Biochemist: This site mixes greasy side chains with amides, charges and exposed backbone, so a binder must cover hydrocarbon without leaving polar groups unpaired. The target is the small subunit of an NADH nitrite reductase from Micrococcales, and the binder is a 69-residue minibinder.

Target: MTVILEREEQLMSAPASGWHRVCPLDELELAWGEAALIDGIQVALFRVDAEKVYAVAQQDPATLANVMARGITGSRGSRPTIASPLHKEVYDLQTGECYSNPELRLPAFKTRMVDGFIEVEV

Starting binder: VNFKDFEIKIFASKLDSETKKEAKEAKEKLQKEKKKFKSEEEFLNAISNTFVKIAGKAGGVVRWVLFDQ

Structural biologist: Every structure and binding effect here is computed, not measured. The binder meets the site mainly through its second helix and second strand. Each variant changes the template, meaning the best binder so far.

Biochemist: Is binding worse with Glu40 to Asp and Leu44 to Ile?

Structural biologist: Yes, it is predicted to be worse. On the second helix, Glu40 rests against target Leu86, a contact the shorter Asp loses. Ile44 still meets target Val67 and Leu86, but the pose shifts. Either change could be responsible.

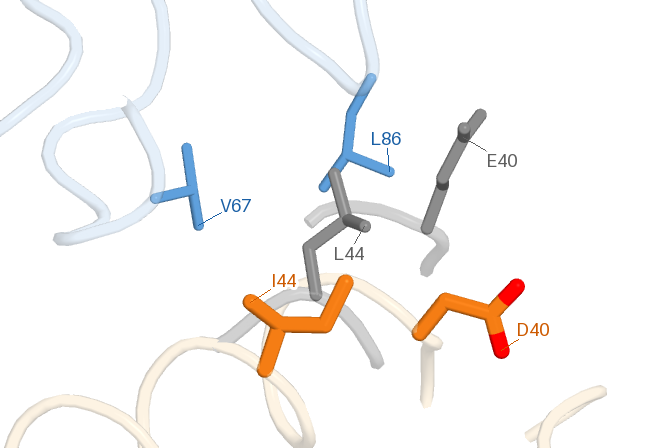
Glu40 to Asp and Leu44 to Ile near target Val67 and Leu86, with old side chains gray, new ones orange and target residues blue. Here and below, any dashes link polar atoms that lie close in one sampled model; the text counts only contacts that most of the models share.

Biochemist: True or false: Gly60 to Trp with Val61 to Leu weakens binding.

Structural biologist: True, in the prediction. In the loop before the second strand, Trp60 finds no stable partner despite its bulk. Val61 sits against target Cys23, Leu28 and Glu34, whereas Leu keeps Cys23 and trades the others for Ala36 as the binder moves.

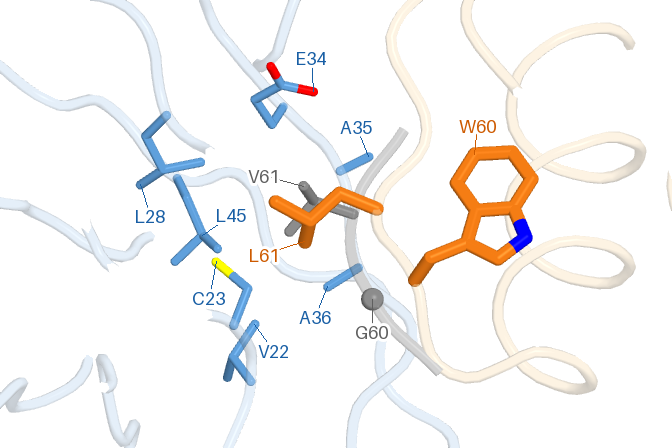
Gly60 to Trp and Val61 to Leu near target Cys23, Leu28, Glu34 and Ala36.

Biochemist: Would Val61 to Asn with Val62 to Tyr improve the binder?

Structural biologist: Probably not; predicted binding is far worse, with no reliable placement. Val62 pairs its backbone with target Ala35 and packs against it. A large ring there, or a polar amide on Val61's greasy patch, might disrupt that pairing.

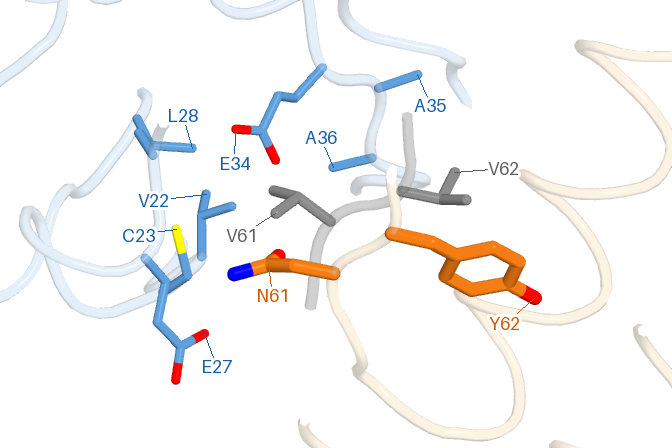
Overlay of Val61 to Asn and Val62 to Tyr near target Cys23, Glu34 and Ala35.

Biochemist: Is Val61 to Ile with Val65 to Asp better, worse or the same?

Structural biologist: Better, as modelled, and this becomes the template. Ile61 retains target Cys23 and Glu34. On the second strand, Asp65 keeps valine's contact with target Trp32 and adds a salt bridge to target Arg70. The binder's first strand also picks up target Val3 and Leu5. Neither change can claim the gain alone.

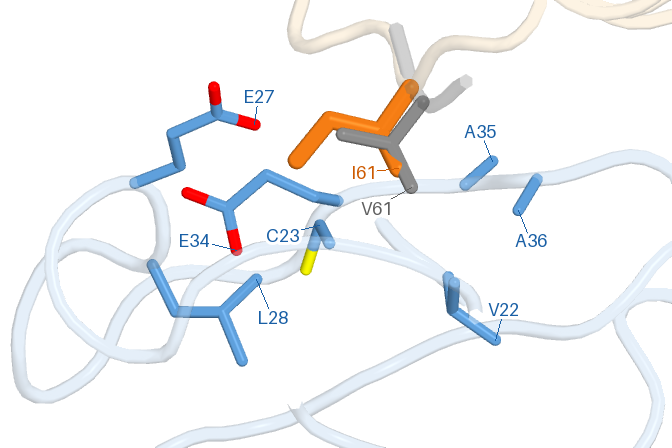
Overlay of Val61 to Ile near target Cys23, Leu28 and Glu34.

Biochemist: How does Asn45 to Phe stack up against the template?

Structural biologist: Far behind it in the prediction, which settles on no dependable pose. From the second helix, Asn45 touches target Ala65 and hydrogen-bonds to target Asn66, including its backbone. Phe cannot supply those bonds and may crowd the loop.

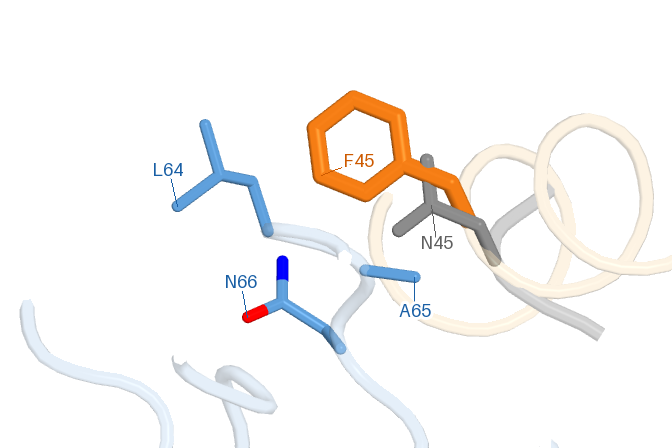
Asn45 to Phe near target Leu64, Ala65 and Asn66.

Biochemist: Should I prioritize Phe11 to Asn with Lys27 to Thr?

Structural biologist: No; expected binding falls sharply, and the pose becomes uncertain. Phe11, on the first strand, lies against target Leu5 and Glu27, while Lys27 on the first helix only grazes target Met1. Losing the aromatic surface is a plausible cause, though the changes are not separated.

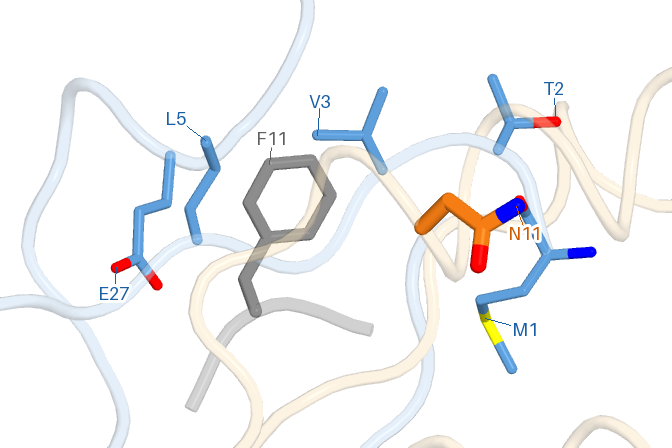
Overlay of Phe11 to Asn and Lys27 to Thr near target Met1, Leu5 and Glu27.

Biochemist: Is the binder worse after Lys27 to His and Asn45 to Gly?

Structural biologist: Yes, far worse by prediction, with no convincing complex. Gly removes the amide that bonds to target Asn66 and tends to loosen helices. That fits a need for Asn45, although replacing Lys27 may contribute.

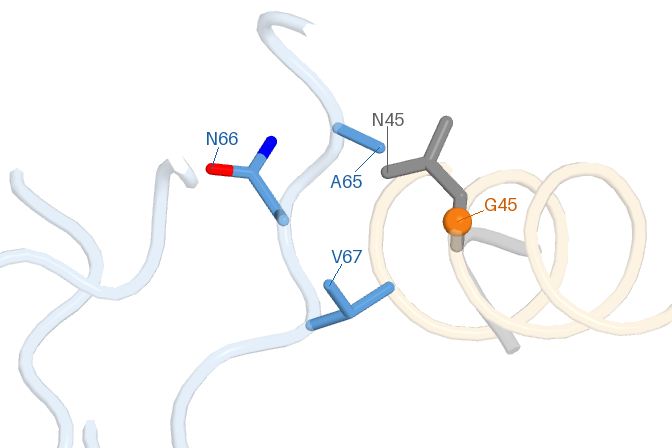
Asn45 to Gly near target Ala65, Asn66 and Val67.

Biochemist: True or false: Leu44 to Phe makes a weaker binder.

Structural biologist: True, it is computed to be weaker. Phe still reaches target Val67 and Leu86, but the pose moves and the first strand releases target Val3 and Leu5. This patch seems to care about shape as well as greasiness.

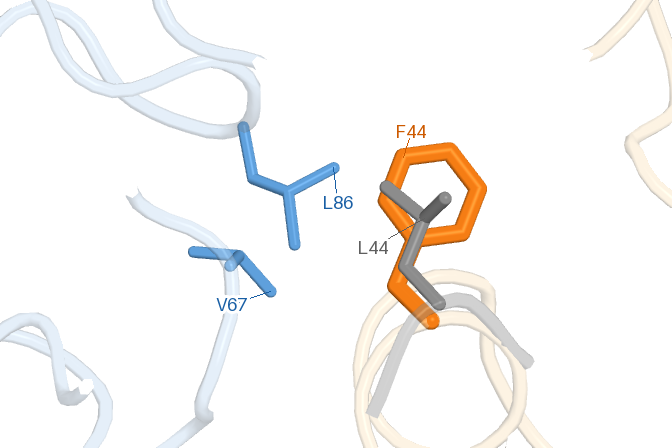
Leu44 to Phe near target Val67 and Leu86.

Biochemist: Would Ser48 to Asn with Val52 to Leu help?

Structural biologist: Probably not; it looks far worse in the model and has no trustworthy pose. Ser48 hydrogen-bonds to target Gln42, Gln58 and the Asn66 backbone, and Val52 nestles against target Ala36, Leu37 and Gln42. Both replacements are larger and may push the second helix away.

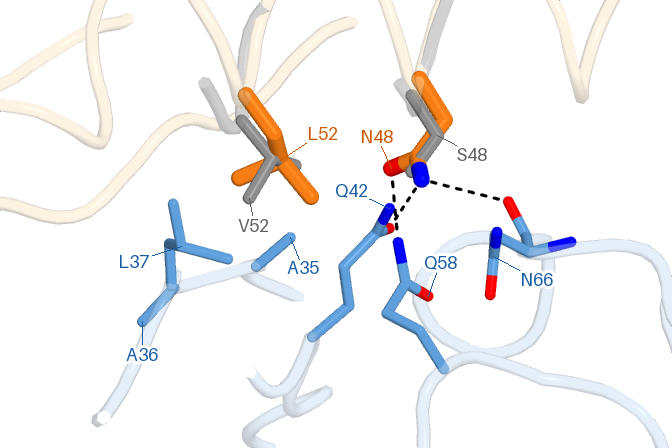
Ser48 to Asn and Val52 to Leu near target Leu37, Gln42, Gln58 and Asn66.

Biochemist: Is Lys21 to Arg with Ser48 to Ala better, worse or the same?

Structural biologist: Better, by prediction, so both carry forward. Position 21, on the first helix, has no lasting target contact either way. Ala48 gives up serine's hydrogen bonds and simply rests on target Asn66. Alanine favors helices, and those bonds may not have repaid the cost of burying a hydroxyl.

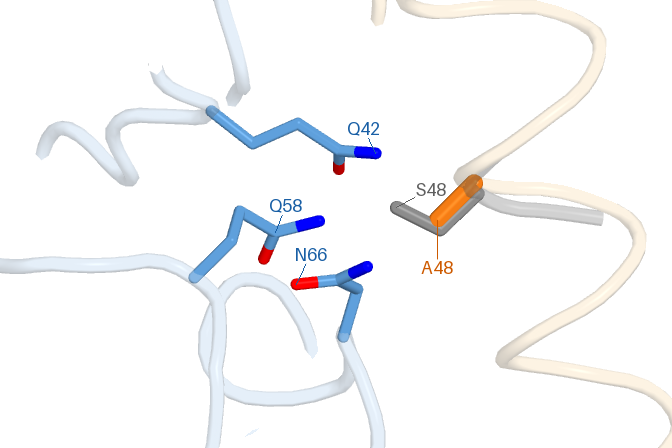
Ser48 to Ala near target Gln42, Gln58 and Asn66.

Biochemist: Where does Ala12 to Arg stand against the template?

Structural biologist: Far behind on predicted binding. Ala12, in the loop after the first strand, pairs its backbone with target Arg7. Arg12 loses that pairing and merely brushes target Glu27. Placing one positive charge near another may be the trouble.

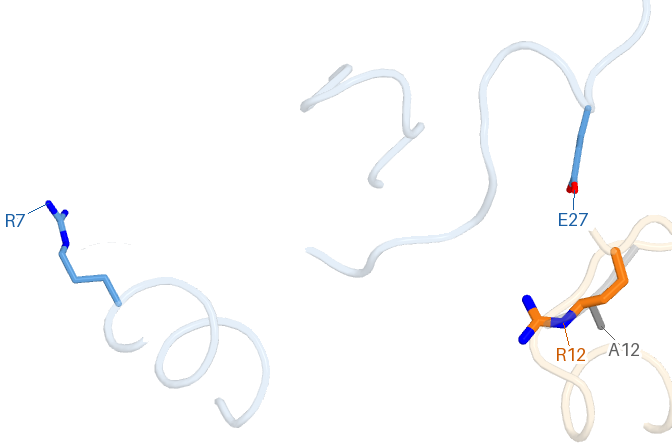
Ala12 to Arg near target Arg7 and Glu27.

Biochemist: Does Ala23 to Leu deserve priority?

Structural biologist: Yes; modelled binding rises, making this the template. Ala23, on the first helix, skims target Ile4, and Leu holds no steady contact, so the effect seems indirect. The pose shifts: binder Lys14 meets target Glu27, Asn45 adds a hydrogen bond to target Asn66, and Arg63 gains a backbone hydrogen bond with target Glu34. Binder Glu40 and Glu41 leave target Leu86.

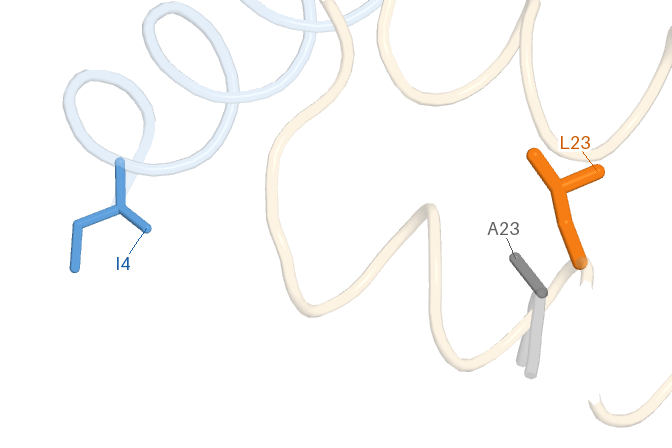
Ala23 to Leu near target Ile4.

Biochemist: Is binding worse after Asp5 to Glu?

Structural biologist: Yes, the prediction is worse. Neither acid holds onto the target from this loop, and binder Glu41 even gains contacts with target Leu86 and His87. The contacts do not explain the decline.

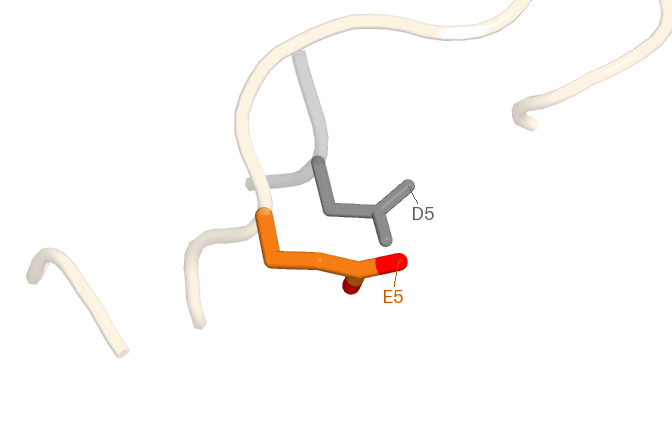
Asp5 to Glu, with no target residue close enough to draw.

Biochemist: True or false: Ser13 to Lys with Lys53 to Glu weakens the binder.

Structural biologist: True, as computed. Loop residue 13 goes from no stable contact to grazing target Glu6 and Arg7, while Glu53 on the second helix settles closer against target Leu37. The pose shifts, costing binder Asn45 a hydrogen bond to target Asn66 and binder Arg63 its backbone bond with target Glu34.

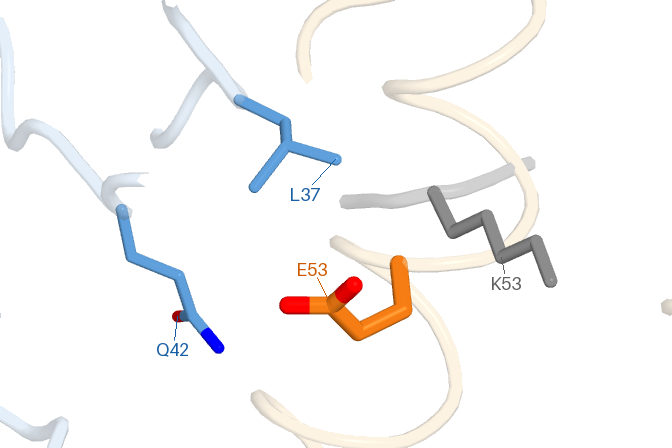
Lys53 to Glu near target Leu37 and Gln42.

Biochemist: Would Lys53 to Glu alone be an improvement?

Structural biologist: Probably not; its predicted binding is worse. Here Glu, like Lys, only skirts target Leu37. The target is acidic overall, so reversing this charge may be unfavorable, but the local contacts offer no explanation.

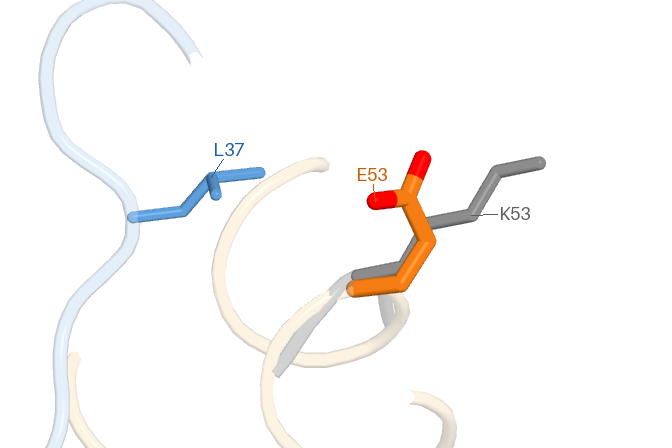
Lys53 to Glu near target Leu37.

Biochemist: Better, worse or the same with Glu41 to Asn and Ala48 to Gly?

Structural biologist: Far worse, in the model. Glu41 lies against target Ala65, whereas Asn only glances off target Leu86. Gly48 lacks the methyl that rests on target Asn66. Both changes thin the second helix's contact face and may destabilize the helix.

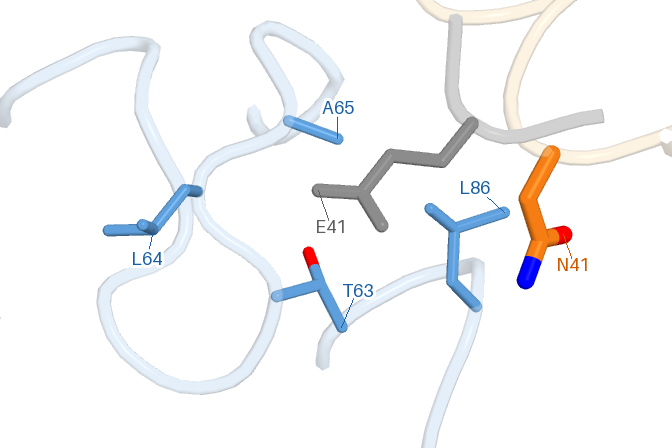
Glu41 to Asn near target Ala65 and Leu86.

Biochemist: How does Gly60 to Glu with Leu66 to Gln compare?

Structural biologist: It is predicted to trail far behind, without a credible pose. Gly60 sits just off target Ala35, and binder Leu66 on the second strand leans on target Arg70. Glu may strain the loop, or Gln may cover arginine's hydrocarbon stem poorly.

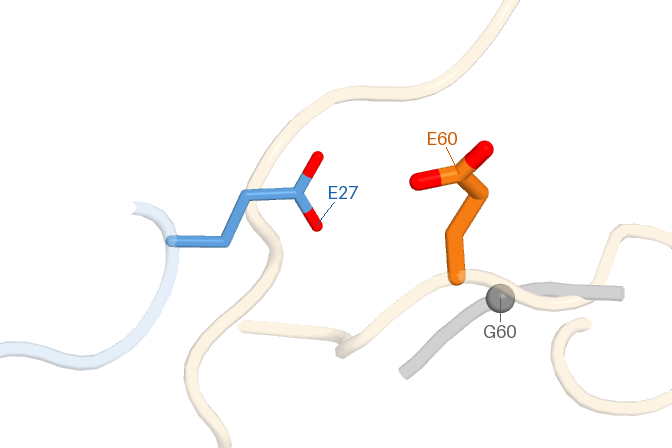
Overlay of Gly60 to Glu near target Glu27.

Biochemist: Should I put Phe11 to Leu high on my list?

Structural biologist: No; expected binding falls. In this template Phe11 lies against target Trp32. Leu keeps that contact, but binder Leu66 loses target Arg70, and binder Arg63 trades its backbone bond for salt bridges to target Glu29 and Glu34. An aromatic ring may fit the tryptophan better.

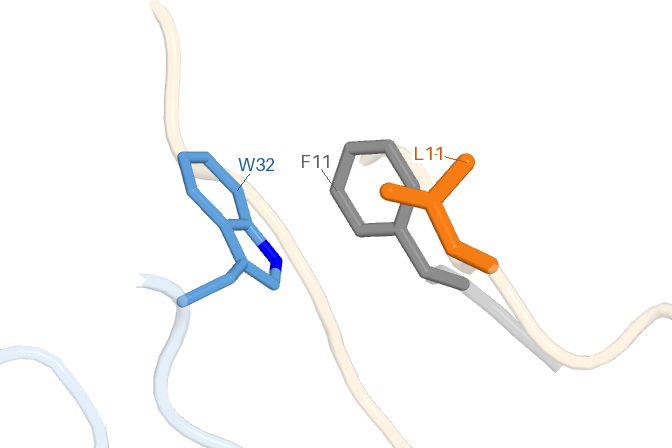
Phe11 to Leu near target Trp32.

Biochemist: Is the binder worse if Ala48 goes back to Ser?

Structural biologist: Yes, it is modelled as worse. Ser regains a hydrogen bond to the backbone of target Asn66, while binder Leu66 slips off target Arg70. This isolates position 48 and favors alanine's methyl despite serine's extra bond.

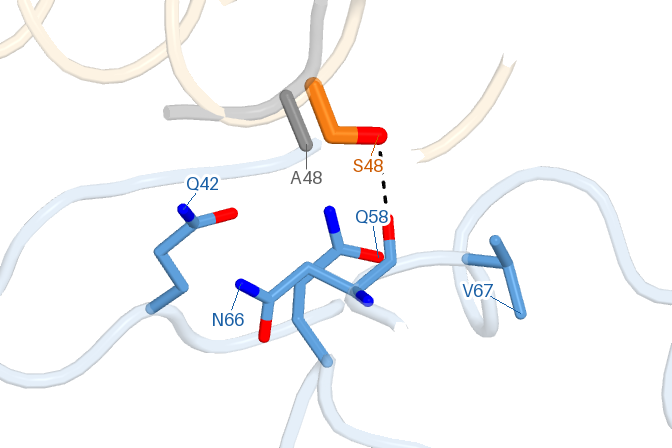
Ala48 to Ser near target Gln42, Gln58 and Asn66.

Biochemist: Which design comes out best overall?

Structural biologist: The one carrying Lys21 to Arg, Ala23 to Leu, Ser48 to Ala, Val61 to Ile and Val65 to Asp. Its predicted binding is far better than the starting binder's, with a confidently modelled interface.

Final binder: VNFKDFEIKIFASKLDSETKRELKEAKEKLQKEKKKFKSEEEFLNAIANTFVKIAGKAGGIVRWDLFDQ

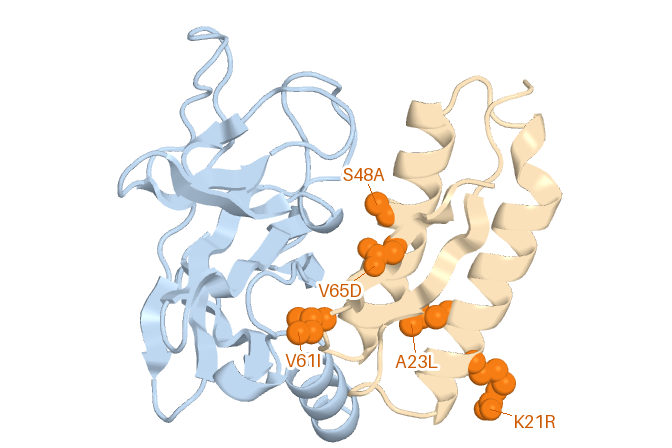
The final complex, with the target pale blue, the binder pale orange and side chains that differ from the start as orange spheres.

Biochemist: What does this target want from a binder?

Structural biologist: The predictions favor a closely fitted helix beside a paired strand. On the binder's helix, they favor Leu44 against target Val67 and Leu86, the Asn45 amide bonding to the target's Asn66 loop, and small, nonpolar Ala48. Binder Glu41 rests on target Ala65, Asn49 bonds to target Gln42, and compact Val52 covers target Ala36 and Leu37.

Along the strand and its preceding loop, the best design sets branched Ile61 against target Cys23, pairs Val62 with target Ala35, and lays Trp64 and Leu66 against target Arg70. Binder Arg63 and aromatic Phe11 meet target Trp32. Ile61 and Asp65 are supported only as a pair, and the Asp65 salt bridge is absent from the final model. Leu23 appears to help indirectly.

The predictions disfavor Phe at binder positions 44 or 45, Arg at 12, and Glu at 5 or 53. Replacing Gly60 or enlarging Val52 also looks risky, though each comes only with another change. An added hydrogen bond or salt bridge does not by itself mean better predicted binding.